An arginine in a loop near the target's C-terminal end marks this binding site, lying against both helices of a 69-residue minibinder. The target is the protein annotated as glutathione S-transferase, C-terminal domain, from Duganella sp. CF517. All structures and binding effects here are computed rather than measured, and may be mistaken.

Target sequence: MVPVLELDDGTFISECVAITEYLDNLDGNPILTGSTPREKAVIHMMQKRADDQLIDAIGNWFHHATPGLGPVLEAYKSPEWAHRKEWGERQFAKFQRGLDYFNGVLGTQPYIAGERFSMADITAYGALLHAAAAGVGIPDELTALASWHARISERPSVKQRSGQH

Starting binder: MKLRLHFDDPADPDVSYTVDIDLDNPHAREAAALFAALDPTGLLPAELERHRAANPDPDAPIRVIRIRR

Each mutant is built on the running best, initially the starting binder, and compared with it. Residues belong to the binder unless assigned to the target.

The first mutant combines L3V, where the strand leucine touches target L5 and L23, with T41Q, where the first-helix threonine touches target H130. Predicted binding is preserved, and neither swap is kept. V3 retains only target L23, while Q41 still meets target H130, suggesting some latitude in size.

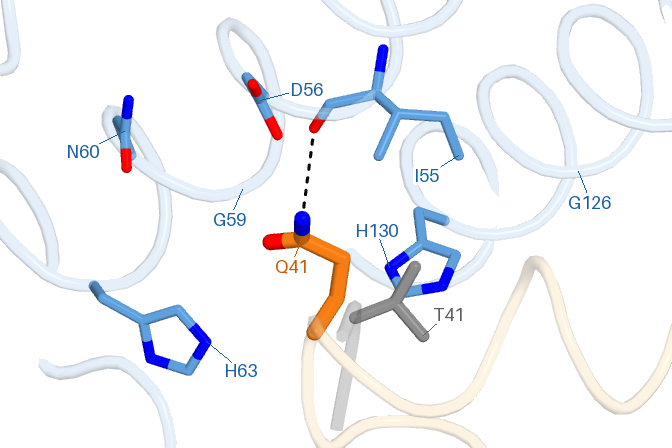
T41Q, with the old side chain gray, the new one orange and target residues, including H63 and H130, blue. Only one of the repeated predictions is pictured each time, with dashes for its possible hydrogen bonds; the text counts only contacts that most of the models share.

H27N alters a loop residue against target P156 and S157, and L43A a second-helix residue against target H130 and A133. Alongside them, E30D shortens a first-helix glutamate that pairs with target R155, hydrogen-bonds to target S157 and touches target F117. This mutant is predicted to bind less avidly than the running best. The polar links survive, but contacts with target P156, F117 and A133 disappear, so reduced packing may be responsible.

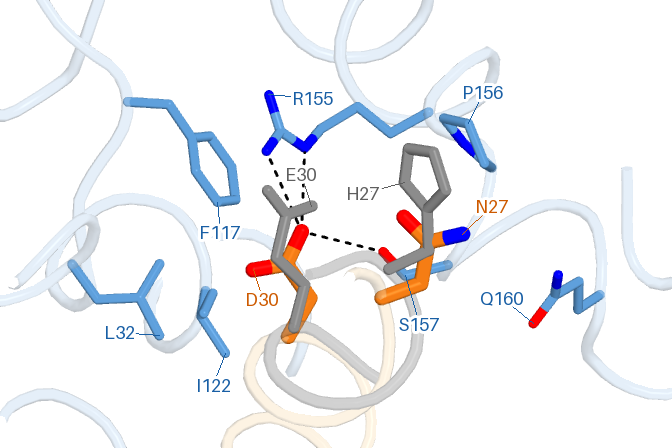
E30D and H27N beside target F117, R155, P156 and S157.

L3M and L43Q replace the leucines resting on target L5 and L23 and on target H130 and A133, respectively. The pair is expected to leave the complex about as stable, and is not retained. All those contacts persist and M3 adds target L26, so flexible side chains apparently cover the same surfaces adequately.

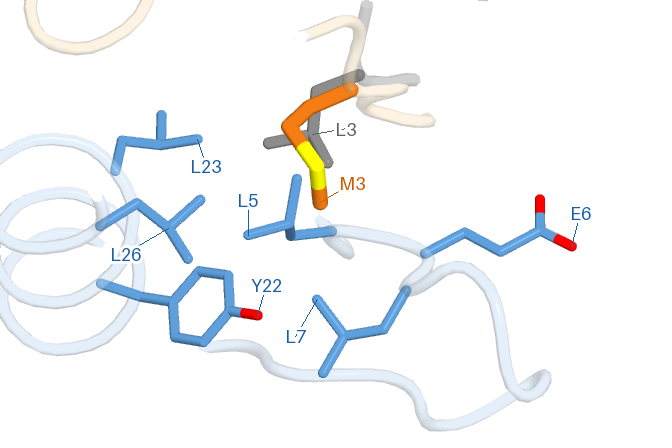
L3M beside target L5, L23 and L26.

F7Y modifies a strand ring on target P3, while R29K replaces a first-helix arginine salt-bridged to target D24 and D27. The computed reading is probably no real difference in affinity, and the running best stands. Y7 stays on target P3 and K29 keeps both bridges, as befits swaps that conserve a ring and a positive charge.

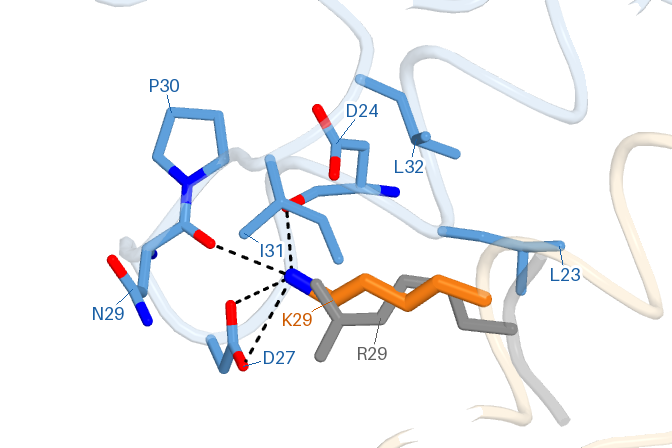
R29K beside target D24, D27 and N29.

A31I and A36T enlarge two first-helix alanines, one grazing target S157 and the other touching target C16. Under these swaps, modelled affinity goes up, and both are carried forward. I31 lies against target S157 and Q160, and T36 adds target I19. Elsewhere, R4 and H6 gain hydrogen bonds to target E6, although some leucine contacts lapse. The branched side chains plausibly fill space that alanine leaves empty, but their contributions cannot be separated.

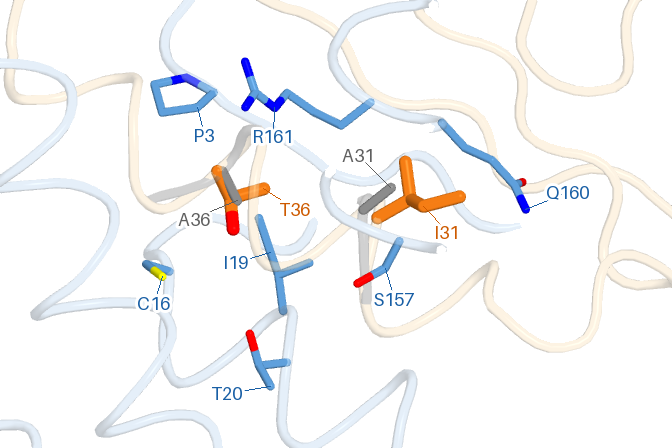
A36T and A31I beside target C16, I19, S157 and Q160.

R29Q removes the charge facing target D24 and D27, F35H changes a first-helix ring on target R161, and L43F enlarges the leucine on target H130. This mutant shows a large predicted loss in affinity. H35 still meets target R161 and F43 adds target F62, but Q29 loses its salt bridges and its hydrogen bonds to the target backbone. Abandoning that acidic patch is a likely cause, though the other swaps may contribute.

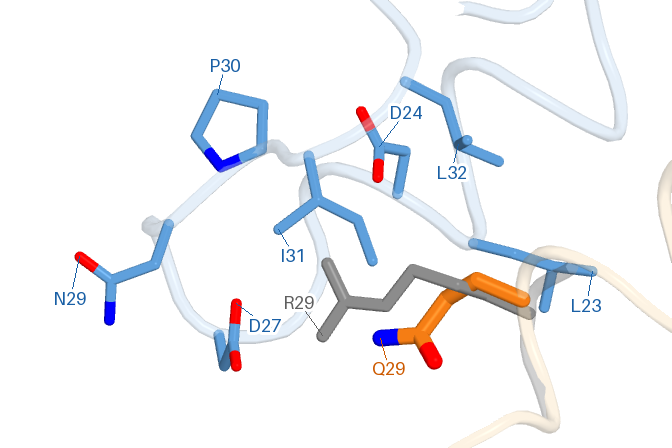
R29Q beside target D24, D27 and L32.

D8R reverses a strand charge that only skirts target M1 and V2, and I31F replaces the isoleucine on target S157 and Q160. Predicted binding is diminished. R8 reaches target V2, F31 trades target S157 for R161, and N25 loses its hydrogen bond to target Q160. The ring may fit this spot poorly, or the charge reversal may carry a cost.

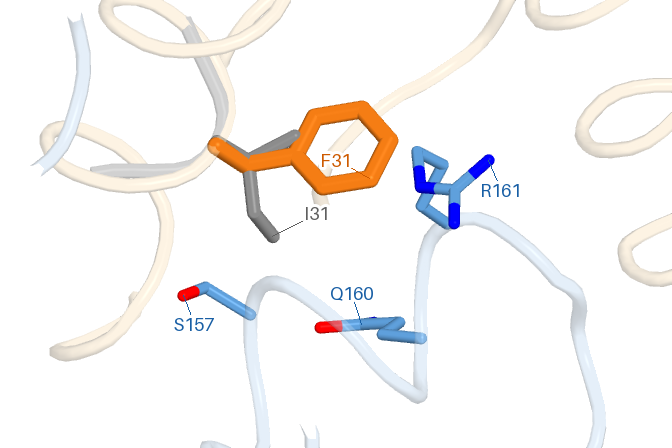
I31F beside target S157, Q160 and R161.

N25L removes the loop amide bonded to target Q160, while A33V enlarges a first-helix alanine on target T20 and I122. By prediction, the mutant should bind much as the running best does, and it is set aside. L25 rests on target Q160 and V33 adds target L32, so extra packing may offset the lost hydrogen bond.

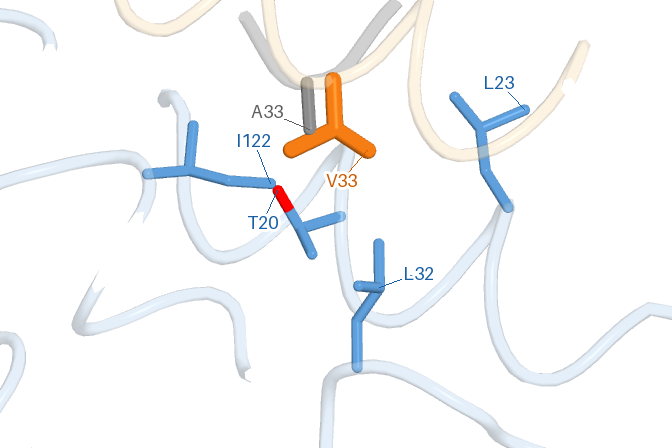
A33V beside target T20, L32 and I122.

D8L replaces the aspartate near target V2, and L38Y a first-helix leucine on target G126 and L129. These swaps are expected to leave binding essentially unchanged, and neither is adopted. L8 touches target V2, Y38 moves to target I55, and P40 gains contacts nearby, while L43 leaves target H130. One set of contacts seems to substitute for another.

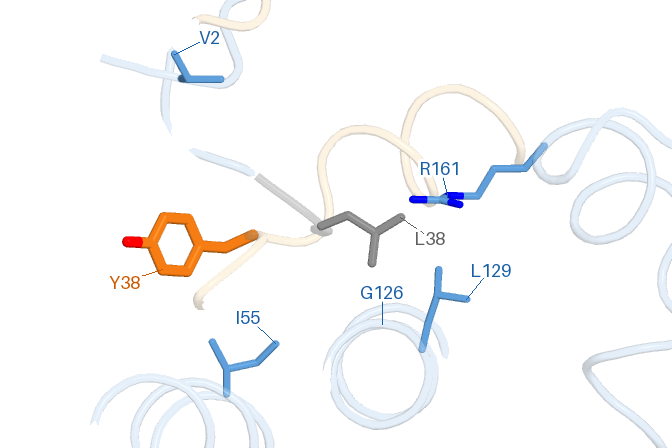
L38Y beside target I55, G126 and L129.

N25Y replaces the asparagine bonded to target Q160, A33V again enlarges the alanine on target T20 and I122, and A54L alters a second-helix residue without a stable partner. The computed reading is probably a gain in affinity, and all three enter the running best. V33 adds target L32, but Y25 has no lasting contact and L54 only brushes target S162 and Q164. The T41 backbone gains a hydrogen bond to target H130. Since A33V brings no gain alongside N25L, it cannot take sole credit, and the contacts explain the result only partly.

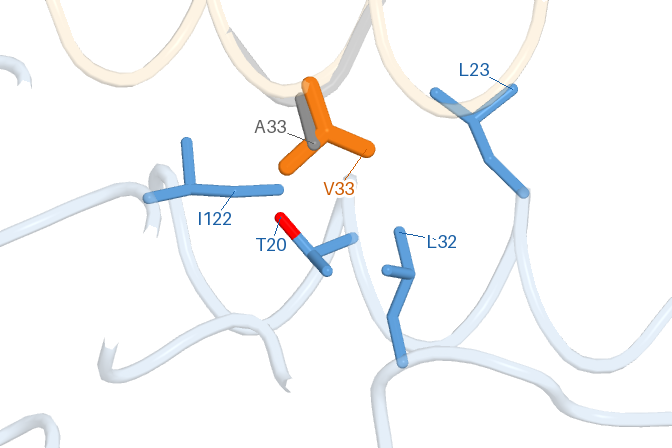
A33V among target T20, L23, L32 and I122.

L3V shortens the leucine on target L5, R50H replaces a second-helix arginine on target S162, and L54I reshapes the leucine near target S162 and Q164. Modelled affinity holds steady, so the running best remains. V3 touches target L5 and L23, H50 keeps target S162, and I54 meets target S162 and G163. These positions appear tolerant of shape changes.

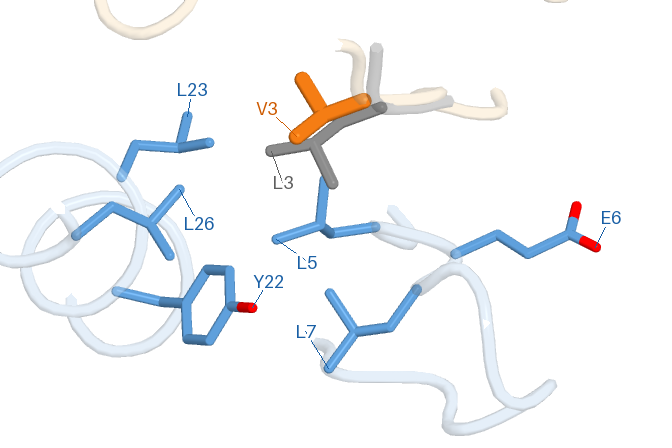
L3V beside target L5, L23 and L26.

E47D shortens the second-helix glutamate paired with target R161. H51D replaces a histidine that bonds to that arginine's backbone and touches target S162 and G163. The mutant shows a predicted loss in affinity. D47 keeps the salt bridge without the packing, and D51 retains only target S162, suggesting that charge pairing alone does not hold this loop as well.

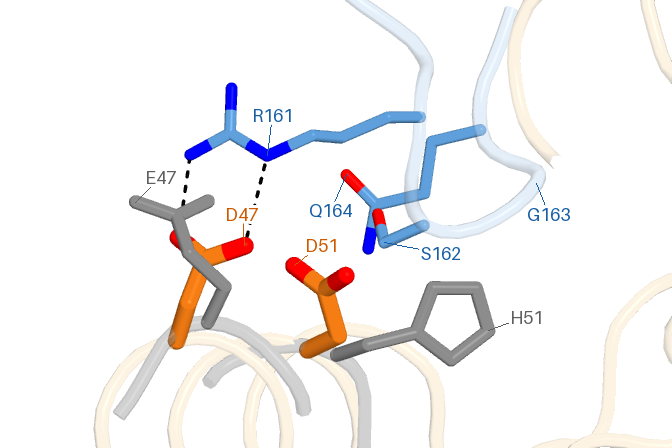
H51D and E47D beside target R161, S162 and G163.

L5M changes a strand leucine on target L5 and I19, and D39E lengthens a first-helix aspartate on target P3. Computed binding is preserved, and the swaps are dropped. M5 makes only glancing contact and E39 stays on target P3. The strand's backbone pairing may make looser side-chain packing tolerable.

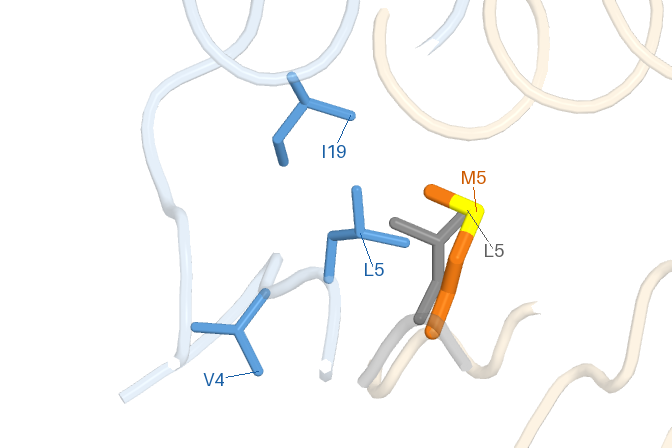
L5M beside target V4, L5 and I19.

L43P replaces the leucine on target L129, H130 and A133, while L54E places an acid where leucine grazes target S162 and Q164. The mutant is predicted to bind about as avidly as the running best, which stays. P43 keeps only target H130 and E54 remains peripheral. A new hydrogen bond from T41 to target H63 may help compensate.

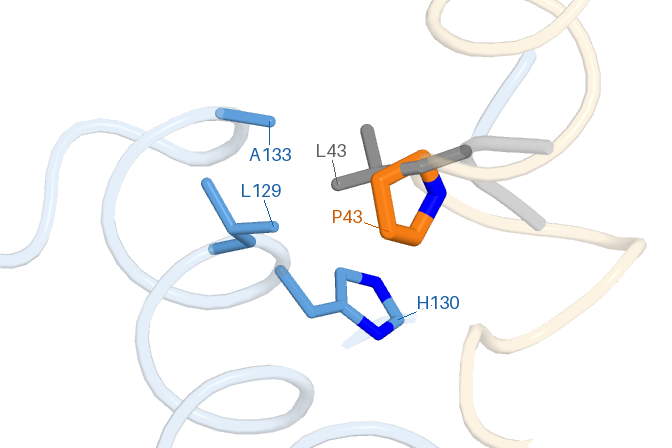
L43P beside target L129, H130 and A133.

E30N neutralizes the glutamate engaging target R155 and S157, and V33I enlarges the valine on target T20, L32 and I122. Together they are expected to weaken the complex greatly. N30 disengages, while I33 shifts from target I122 toward target L23 and D24. Both the missing salt bridge and crowding at position 33 are plausible causes.

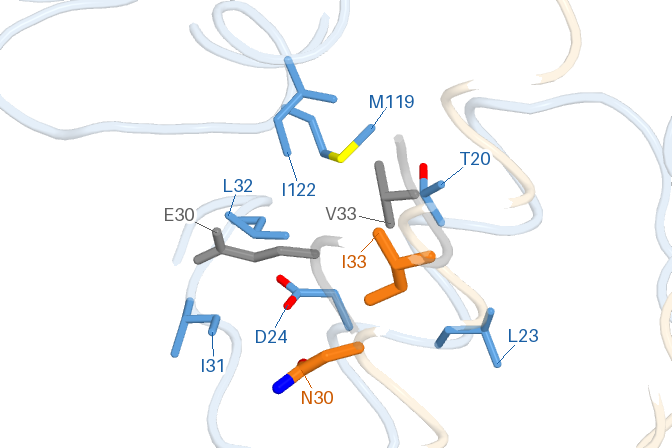
V33I and E30N beside target T20, L23, D24, L32 and I122.

R4Y alters a strand residue whose backbone pairs with target E6. It comes with V33I, at the valine on target T20, L32 and I122, and E47D, at the partner of target R161. The computed reading is probably a large loss in affinity. Yet all three keep their contacts, and I33 adds target L23, so the contacts offer little explanation. Both mutants containing I33 fare much worse, hinting at a size limit, although neither isolates it and E47D also appears in an earlier loss.

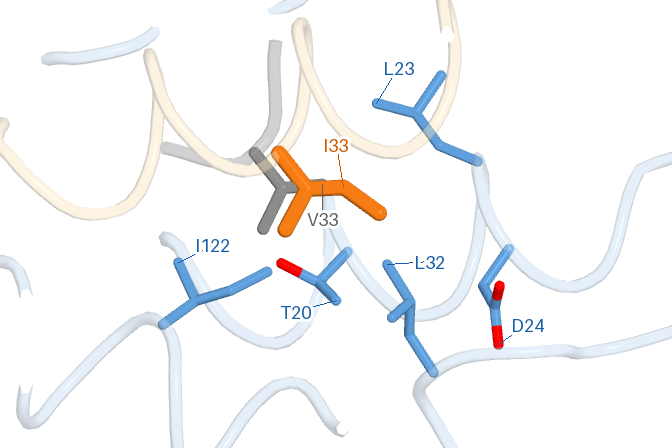
V33I beside target T20, L23, L32 and I122.

L3I reshapes the leucine on target L5, and D39Q replaces the aspartate on target P3 with a longer, neutral amide. Predicted affinity goes up, and both swaps are kept. I3 adds target L23, Q39 adds target V2, and P40 reaches target I55, while a few contacts elsewhere fade. Isoleucine suits strands, and an uncharged residue may suit the nonpolar target V2 and P3. Mutants with V3, M3 or E39 show no gain, so branching or length alone seems insufficient, and the credit remains shared.

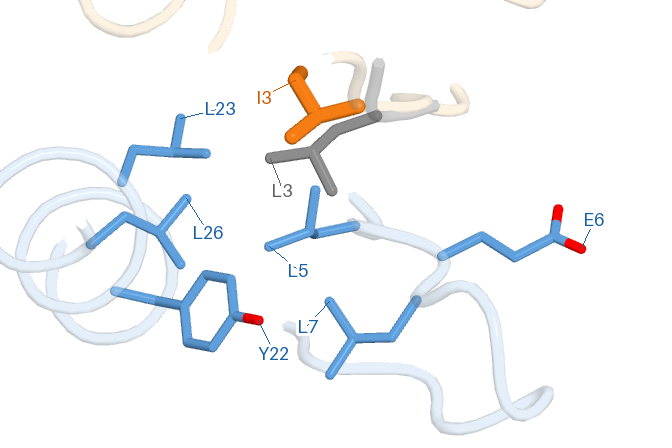
L3I beside target L5, L23 and L26.

This mutant is the overall best, carrying L3I, N25Y, A31I, A33V, A36T, D39Q and A54L. It is predicted to bind far better than the starting binder, with a confidently modelled interface.

Final binder: MKIRLHFDDPADPDVSYTVDIDLDYPHAREIAVLFTALQPTGLLPAELERHRALNPDPDAPIRVIRIRR

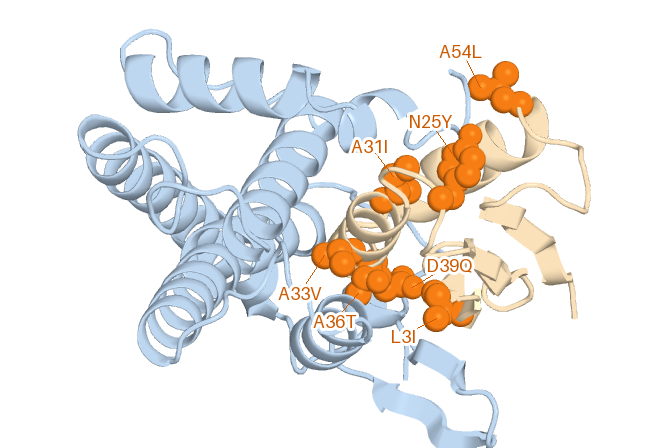
The final complex, with the target pale blue, the binder pale orange and side chains that differ from the start as orange spheres.

The predictions favor a binder whose strand pairs with target V4 and E6 and whose helices supply three charged anchors. Position 29 needs a positive side chain, arginine or lysine, for target D24 and D27. Positions 30 and 47 favor glutamate, long enough to pack while pairing with target R155 and R161, with H51 bonding to the adjacent target backbone. Around these anchors, the favored combination has branched I3, I31, V33 and T36, nonpolar L34 and F35 against target R161, and neutral Q39. Positions 43 and 54 appear more permissive. The changes to avoid, each seen only alongside other swaps, are neutralizing position 29 or 30, shortening either glutamate, placing aspartate at 51 or phenylalanine at 31, and enlarging position 33 beyond valine.